Biochemist: What is the target, and where does the binder sit?

Structural biologist: It is a BLUF domain-containing protein from Hymenobacter, possibly just one domain of it. A 92-residue minibinder is modelled against a largely helical patch bordered by loops. All structures and effects here come from computation, not experiment.

Biochemist: The target sequence is: MRLFHLIYQSQALTAFTQPELVELLRKSWTYNLDHHVTGMLLHAPNGQFLQVLEGEEAAVHQLYHNRIAHDPRHEHLIVLSEGTSATQAFPDWCMSFRASPGLPAQPGYYAPTALYLRVSNLTRATPELKRLLLDFAMGYDDSALCESMIGSKR

The starting binder, our first baseline, is: MDELDMMLVLYLLKQLRQFIRRSKLSNEEMIEVLKRELREALRRGPEVHKEMVRKMIKVVEESKTKEEVDRGLERLRRELMKELEEYRRRHS

The two are predicted to dock like this:
């Protein structure tokens, strides 16, 4: 079986509320489990998304081109990487988003250390993938000027 | 620690400080949550990060307020940023 990956970034058209993010997580997790797709979805407070998808090539392409790309809630989709992969970096699919700390636990919801632990323990991921995830996570600052940190340093 | 390790620990510090600033928890609740989260990070995280995580735990254990924790974590962040800058200078 040839493992395939696709990594994309996109921009939400309007701000997602926390209930909308939880529902997105639930629907995405259910769909990806049913279709044997693993990976990670990151959401930044400025509305940017970053997602890694792993699985069978046909399943990943169908998910991206037939479902994700036609979702009207985001735009400016950019494929950052795609192709065959030697190893699976993500044993399951999960979501991480920047929400108010202290929210009740939900499937895929992360405590303040969760993304750190998830990325640090991706022992099968390349350093390039870990850096990409970390750069996205570091590129915004909820306490100051998120927009100035994301994209403006290019 | 290599560059990626330092960046990961800096990310952890950033997330903890954001948690402190945005949380509606009381000082006592905040400190207990942070102790629990950091002890889990110590247990599950890479060995090479553990010295810094222990320093973070000590900051939380020595603090009584969110402001004290935030100041202590900022001190650790500045120290690590200095180390990262030195690392990048030596390897540029």

Does the binder change p.Leu12Phe/p.Arg21Lys damage binding?

Structural biologist: It does; predicted binding suffers. On helix 1, Phe12 meets target Thr113 and Tyr116 as leucine did, but binder Leu8 loses Tyr116, and Lys21 gives up target Ser143. The larger ring may disturb neighbouring packing.

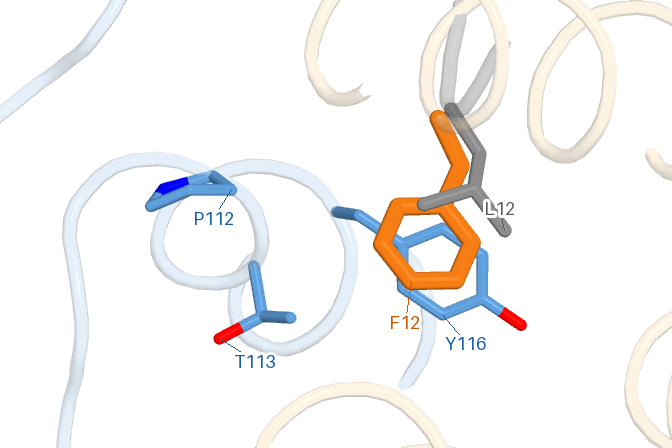
p.Leu12Phe near target Thr113 and Tyr116, with the old side chain gray, the new one orange and target residues blue. Dashes in these pictures mark polar contacts in a single prediction; the text counts only contacts that most of the models share.

Biochemist: Which way does affinity move with p.Leu4Trp/p.Leu12Asn?

Structural biologist: Sharply downward, in the prediction. Leu4 lay against target Lys130, and Leu12 against Thr113 and Tyr116. The mutant cannot be placed reliably, so blaming bulk at 4 or polarity at 12 is conjecture.

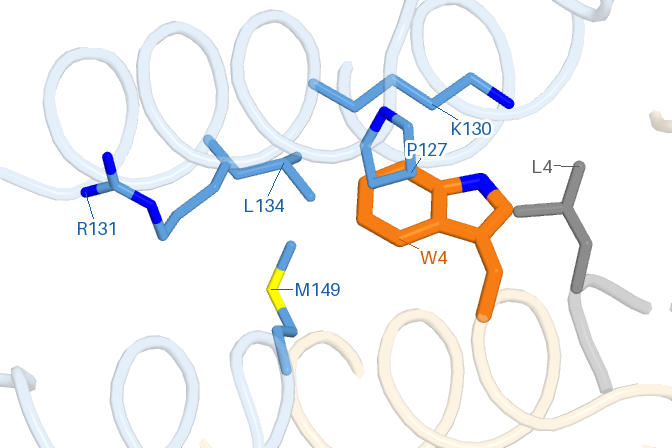
p.Leu4Trp near target Pro127, Lys130 and Arg131.

Biochemist: How does p.Tyr11Gln/p.Gln18Leu affect the bound state?

Structural biologist: The modelled complex is destabilised. Gln11 keeps target Leu115, Leu134 and Met138 but loses Tyr116 and Ala137, while Leu18 leaves target Asp142. A polar amide at 11 probably suits that greasy surface poorly.

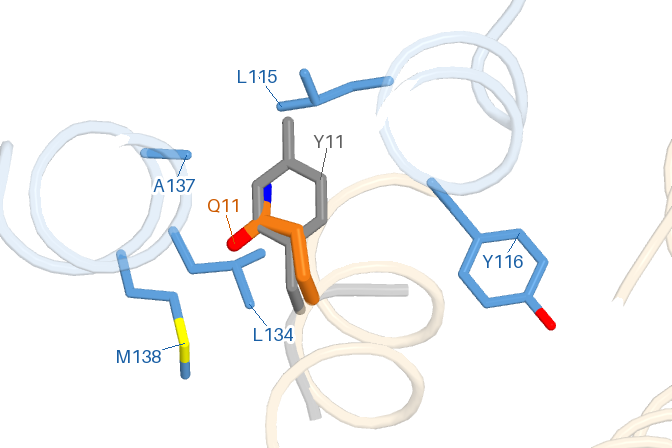
p.Tyr11Gln near target Leu115, Leu134 and Met138.

Biochemist: Is p.Met7Ile/p.Leu12Phe tolerated without loss of affinity?

Structural biologist: No, much of the predicted affinity is lost. Met7 rested on target Leu134 and Leu12 on Thr113 and Tyr116; now no convincing arrangement emerges. The earlier Phe12 mutant still docked, suggesting that branched Ile7 adds to the trouble.

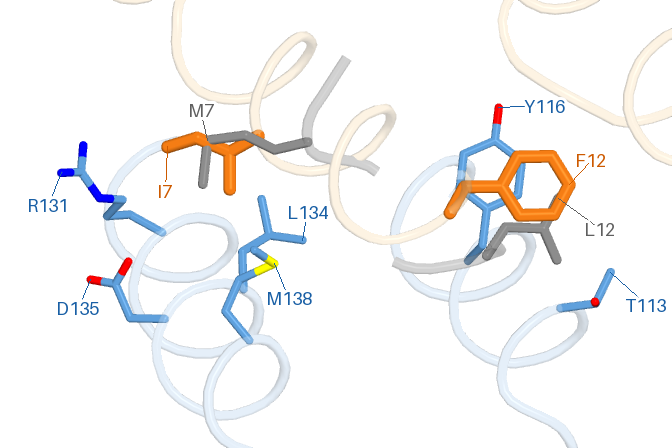
p.Met7Ile/p.Leu12Phe near target Thr113, Tyr116 and Leu134.

Biochemist: Assess whether p.Leu4Ile/p.Phe19Asn/p.Arg22Lys/p.Pro46Ile damages binding.

Structural biologist: It doesn't; predicted binding is about the same, and the baseline stays. Ile4 adds target Arg131 to Lys130. Asn19 leaves target Pro112, Lys22 loses the salt bridge to target Asp142, and loop residue 46 now only grazes target Ser120. Those contacts may be dispensable, or offset by the gains.

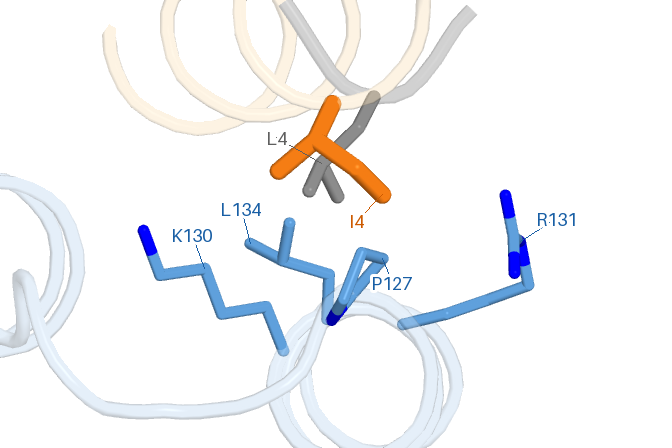
p.Leu4Ile near target Lys130 and Arg131.

Biochemist: Where does affinity go with p.Leu12Ser/p.Leu16Met?

Structural biologist: Steeply downward, as computed, with no trustworthy placement. The leucines covered target Pro112, Thr113 and Tyr116. Small, polar serine plausibly cannot replace that packing, though Met16 may share responsibility.

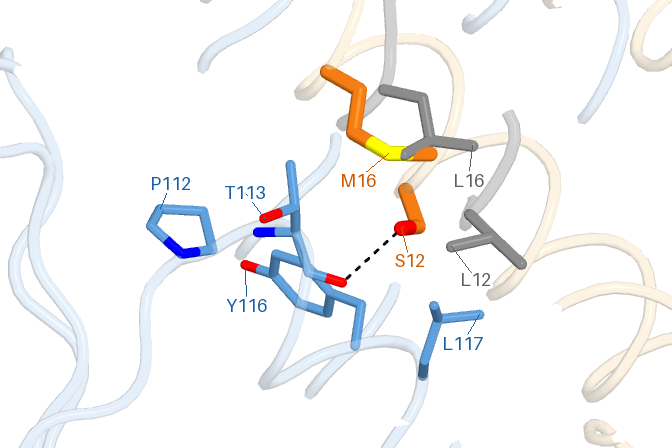
p.Leu12Ser/p.Leu16Met near target Pro112, Thr113 and Tyr116.

Biochemist: How would you characterise the impact of p.Leu8Ala/p.Tyr11Leu?

Structural biologist: The predicted bound state is stabilised, and this becomes the baseline. Ala8 retains target Tyr116 and Leu134 while shedding Val119; Leu11 retains target Leu115, Leu134, Ala137 and Met138 while shedding Tyr116. Binder Leu4, Leu10 and Gln15 gain contacts, so the smaller hydrophobic pair may let helix 1 settle more snugly.

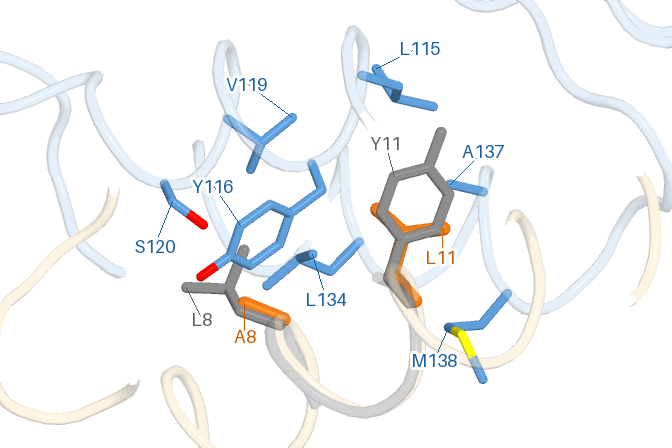
p.Leu8Ala/p.Tyr11Leu near target Tyr116, Leu134 and Met138.

Biochemist: Is affinity preserved with p.Glu37Ile/p.Pro46Ala?

Structural biologist: No, predicted affinity falls. On helix 2, Ile37 touches target Pro112 and Thr113 but cannot make glutamate's hydrogen bond to the latter. Ala46 only skims target Ser120, where proline rested. Either change could be responsible.

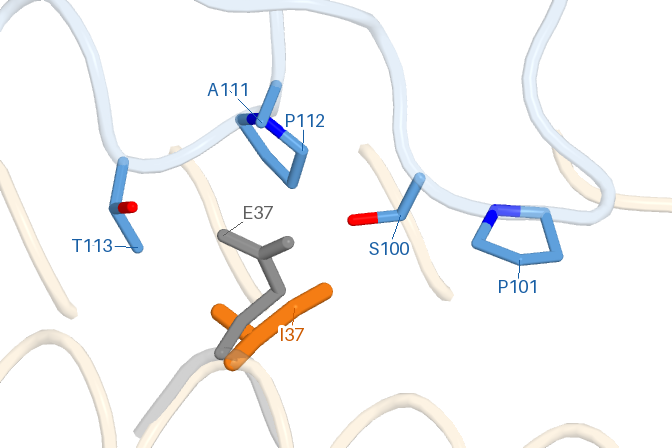
p.Glu37Ile near target Pro112 and Thr113.

Biochemist: Does p.Met7Leu/p.Leu11Ile/p.Arg36Tyr harm binding?

Structural biologist: It does; modelled binding suffers badly. Leu7 keeps target Leu134 and Tyr36 newly reaches target Pro101, but Ile11 loses target Leu115 and Leu134. Isoleucine branches next to the backbone, so shape may matter here as well as hydrophobicity.

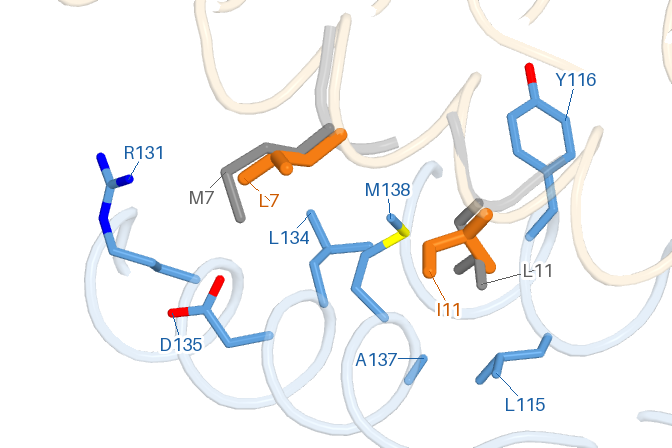
p.Met7Leu/p.Leu11Ile near target Leu115, Leu134 and Met138.

Biochemist: Which direction does affinity take with p.Glu3Asp/p.Phe19Gln?

Structural biologist: Predicted affinity roughly stays put, and the baseline is kept. Asp3 preserves the salt bridge to target Arg131, and Gln19 replaces phenylalanine against target Pro112, so the aromatic ring seems unnecessary.

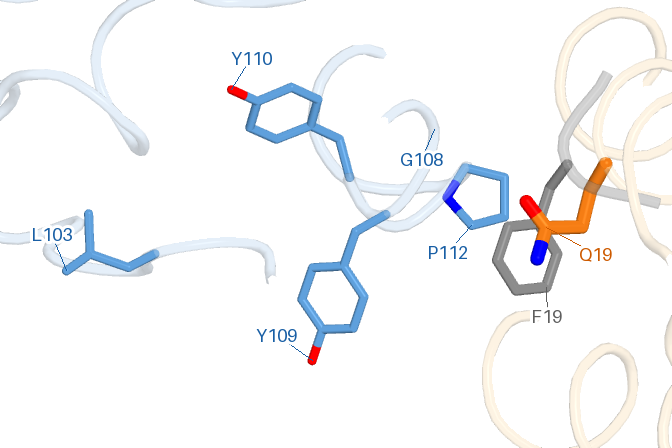
p.Phe19Gln near target Tyr110 and Pro112.

Biochemist: What does p.Leu12Glu/p.Arg22Trp/p.Val53Lys do to the bound state?

Structural biologist: It is greatly destabilised in the model, with no dependable docking. Leu12 and, marginally, Val53 on helix 3 touched target Tyr116, while Arg22 paired with target Asp142. Burying charges beside that tyrosine could be costly.

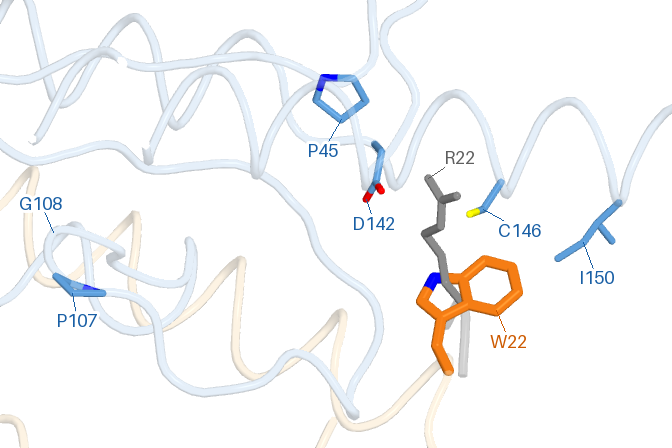
p.Arg22Trp near target Asp142 and Cys146.

Biochemist: Is p.Arg22Glu/p.Arg44Gln/p.Val53Ile/p.Arg78Lys tolerated?

Structural biologist: Yes, and predicted affinity even improves, so all four enter the baseline. Reversing the charge at 22 switches its salt bridge from target Asp142 to Arg98, and the larger Ile53 reaches target Tyr116 more fully. Gln44 keeps target Leu117 and its backbone hydrogen bond to Asn121; position 78, on helix 4, makes no lasting contact. No single change can be credited.

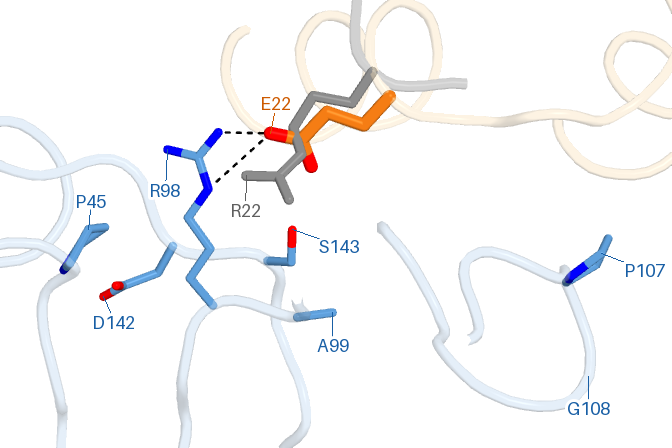
p.Arg22Glu near target Arg98 and Asp142.

Biochemist: Assess whether p.Leu4Thr/p.Phe19Gln/p.Glu37Gln damages binding.

Structural biologist: It doesn't; predicted binding improves, giving a new baseline. The binder shifts, Thr4 adds target Lys130 to Pro127 and Arg131, and binder Met7 also reaches Arg131. Gln19 and Gln37 release target Pro112, and the hydrogen bond to Thr113 goes. Given these losses, the contacts don't fully explain the gain.

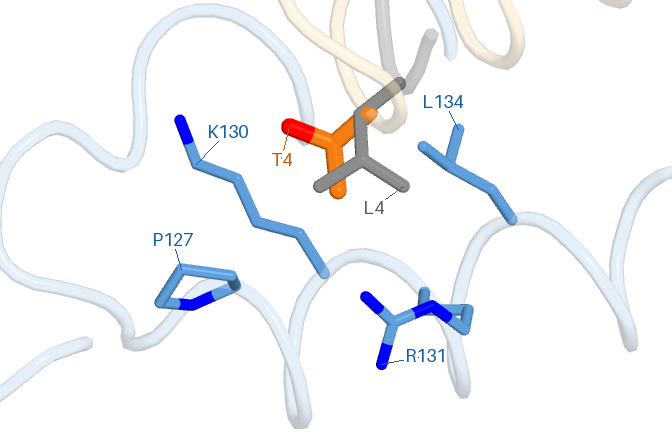
p.Leu4Thr near target Pro127, Lys130 and Arg131.

Biochemist: Which way does affinity move with p.Ala8Asn/p.Gln18Trp/p.Ala41Asp/p.Gln44Arg?

Structural biologist: Far downward, by prediction. Asn8 and Asp41, the latter on helix 2, put polar groups against target Tyr116 where alanines sat, probably at a cost in shedding water. Trp18 moves from target Asp141 to Arg98, which loses its salt bridge with binder Glu22. Arg44 also lacks the hydrogen bond to target Asn121.

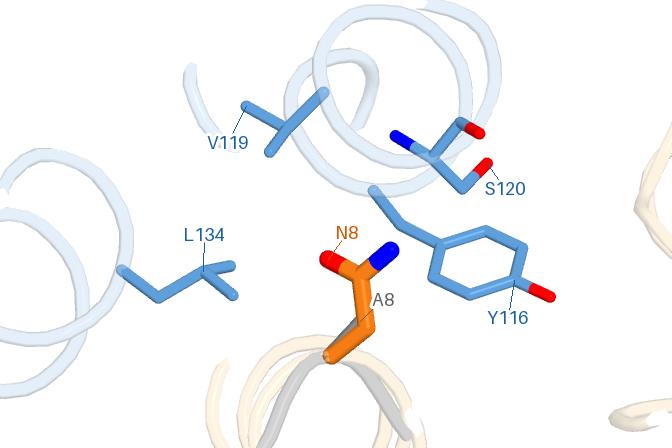
p.Ala8Asn near target Tyr116, Ser120 and Leu134.

Biochemist: How would you characterise the complex with p.Ala8Tyr/p.Arg21Glu/p.Pro46Asn?

Structural biologist: Severely destabilised, as modelled, and its geometry is uncertain. Ala8 sat against target Tyr116 and Leu134, Pro46 met target Ser120, and Arg21 had no regular partner. Tyrosine may be too large for position 8.

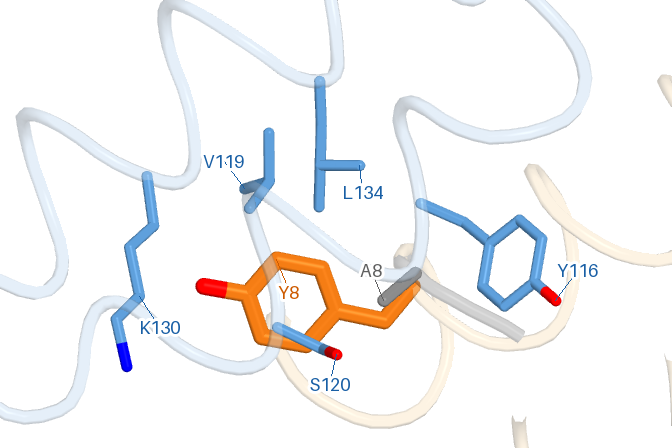
p.Ala8Tyr near target Tyr116, Val119 and Leu134.

Biochemist: Is p.Glu3Asp/p.Ala8Met/p.Gln18Asn tolerated without loss of affinity?

Structural biologist: No, the predicted loss is large. Asp3 still pairs with target Arg131, and Asn18 hydrogen-bonds to target Asp141, which glutamine touched. Met8 adds target Ser120 and Lys130, while binder Thr4 loses target Pro127. Since Asp3 was tolerated earlier, I suspect methionine props the helix out of position.

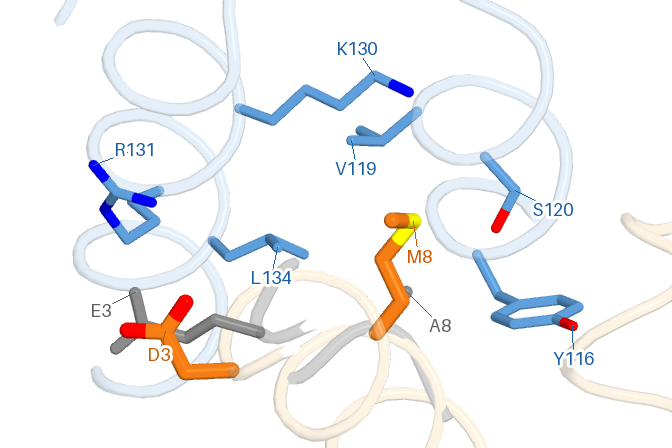
p.Glu3Asp/p.Ala8Met near target Tyr116, Arg131 and Leu134.

Biochemist: Does p.Leu11Ser/p.Glu22Ile/p.Ala41Pro damage binding?

Structural biologist: It does; computed binding suffers greatly, and the binder shifts. Ser11 keeps target Met138 but loses Ala137, and Ile22 trades the salt bridge with target Arg98 for contact with Cys146. Pro41 still meets target Tyr116 but may distort helix 2.

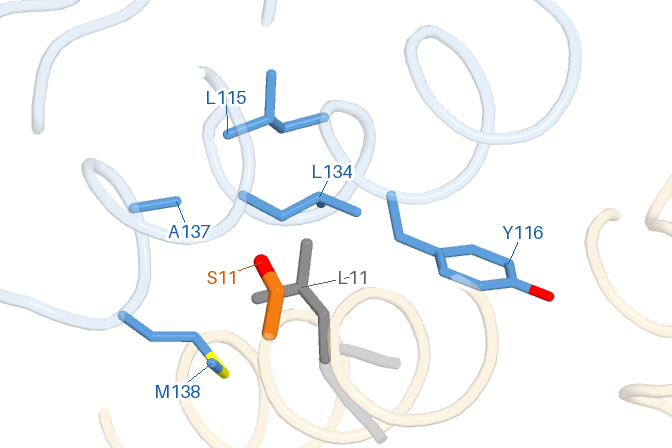
p.Leu11Ser near target Ala137 and Met138.

Biochemist: Which design comes out best overall?

Structural biologist: The one carrying p.Leu4Thr/p.Leu8Ala/p.Tyr11Leu/p.Phe19Gln/p.Arg22Glu/p.Glu37Gln/p.Arg44Gln/p.Val53Ile/p.Arg78Lys. It is predicted to bind far better than the start, with a confidently modelled interface. Its sequence is: MDETDMMAVLLLLKQLRQQIRESKLSNEEMIEVLKRQLREALRQGPEVHKEMIRKMIKVVEESKTKEEVDRGLERLRKELMKELEEYRRRHS

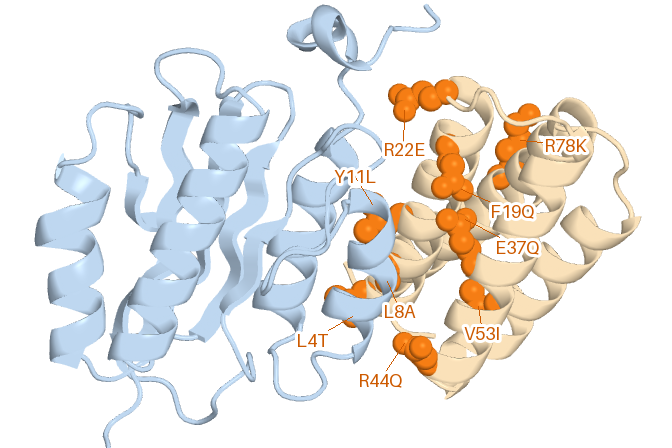
The final complex, with the target pale blue, the binder pale orange and side chains differing from the start as orange spheres.

Biochemist: So what does this target want from a binder?

Structural biologist: The predictions favour a compact hydrophobic face on helix 1, with Met7, Ala8, Leu11 and Leu12 covering target Tyr116, Leu134, Ala137 and Met138. Binder Ala41 and hydrogen-bonding His49 also surround that tyrosine. At the edges, they favour acidic residues at 3 and 22 for target Arg131 and Arg98, with Thr4 beside target Lys130, Gln44 by Leu117 and Asn121, and Pro46 by Ser120. Binder positions 19 and 37 can be polar and need not touch.

Because changes came in groups, the cautions are inferences: avoid bulky or polar residues at 8, polarity or branching next to the backbone at 11, charge or proline at 41, and replacing Leu12.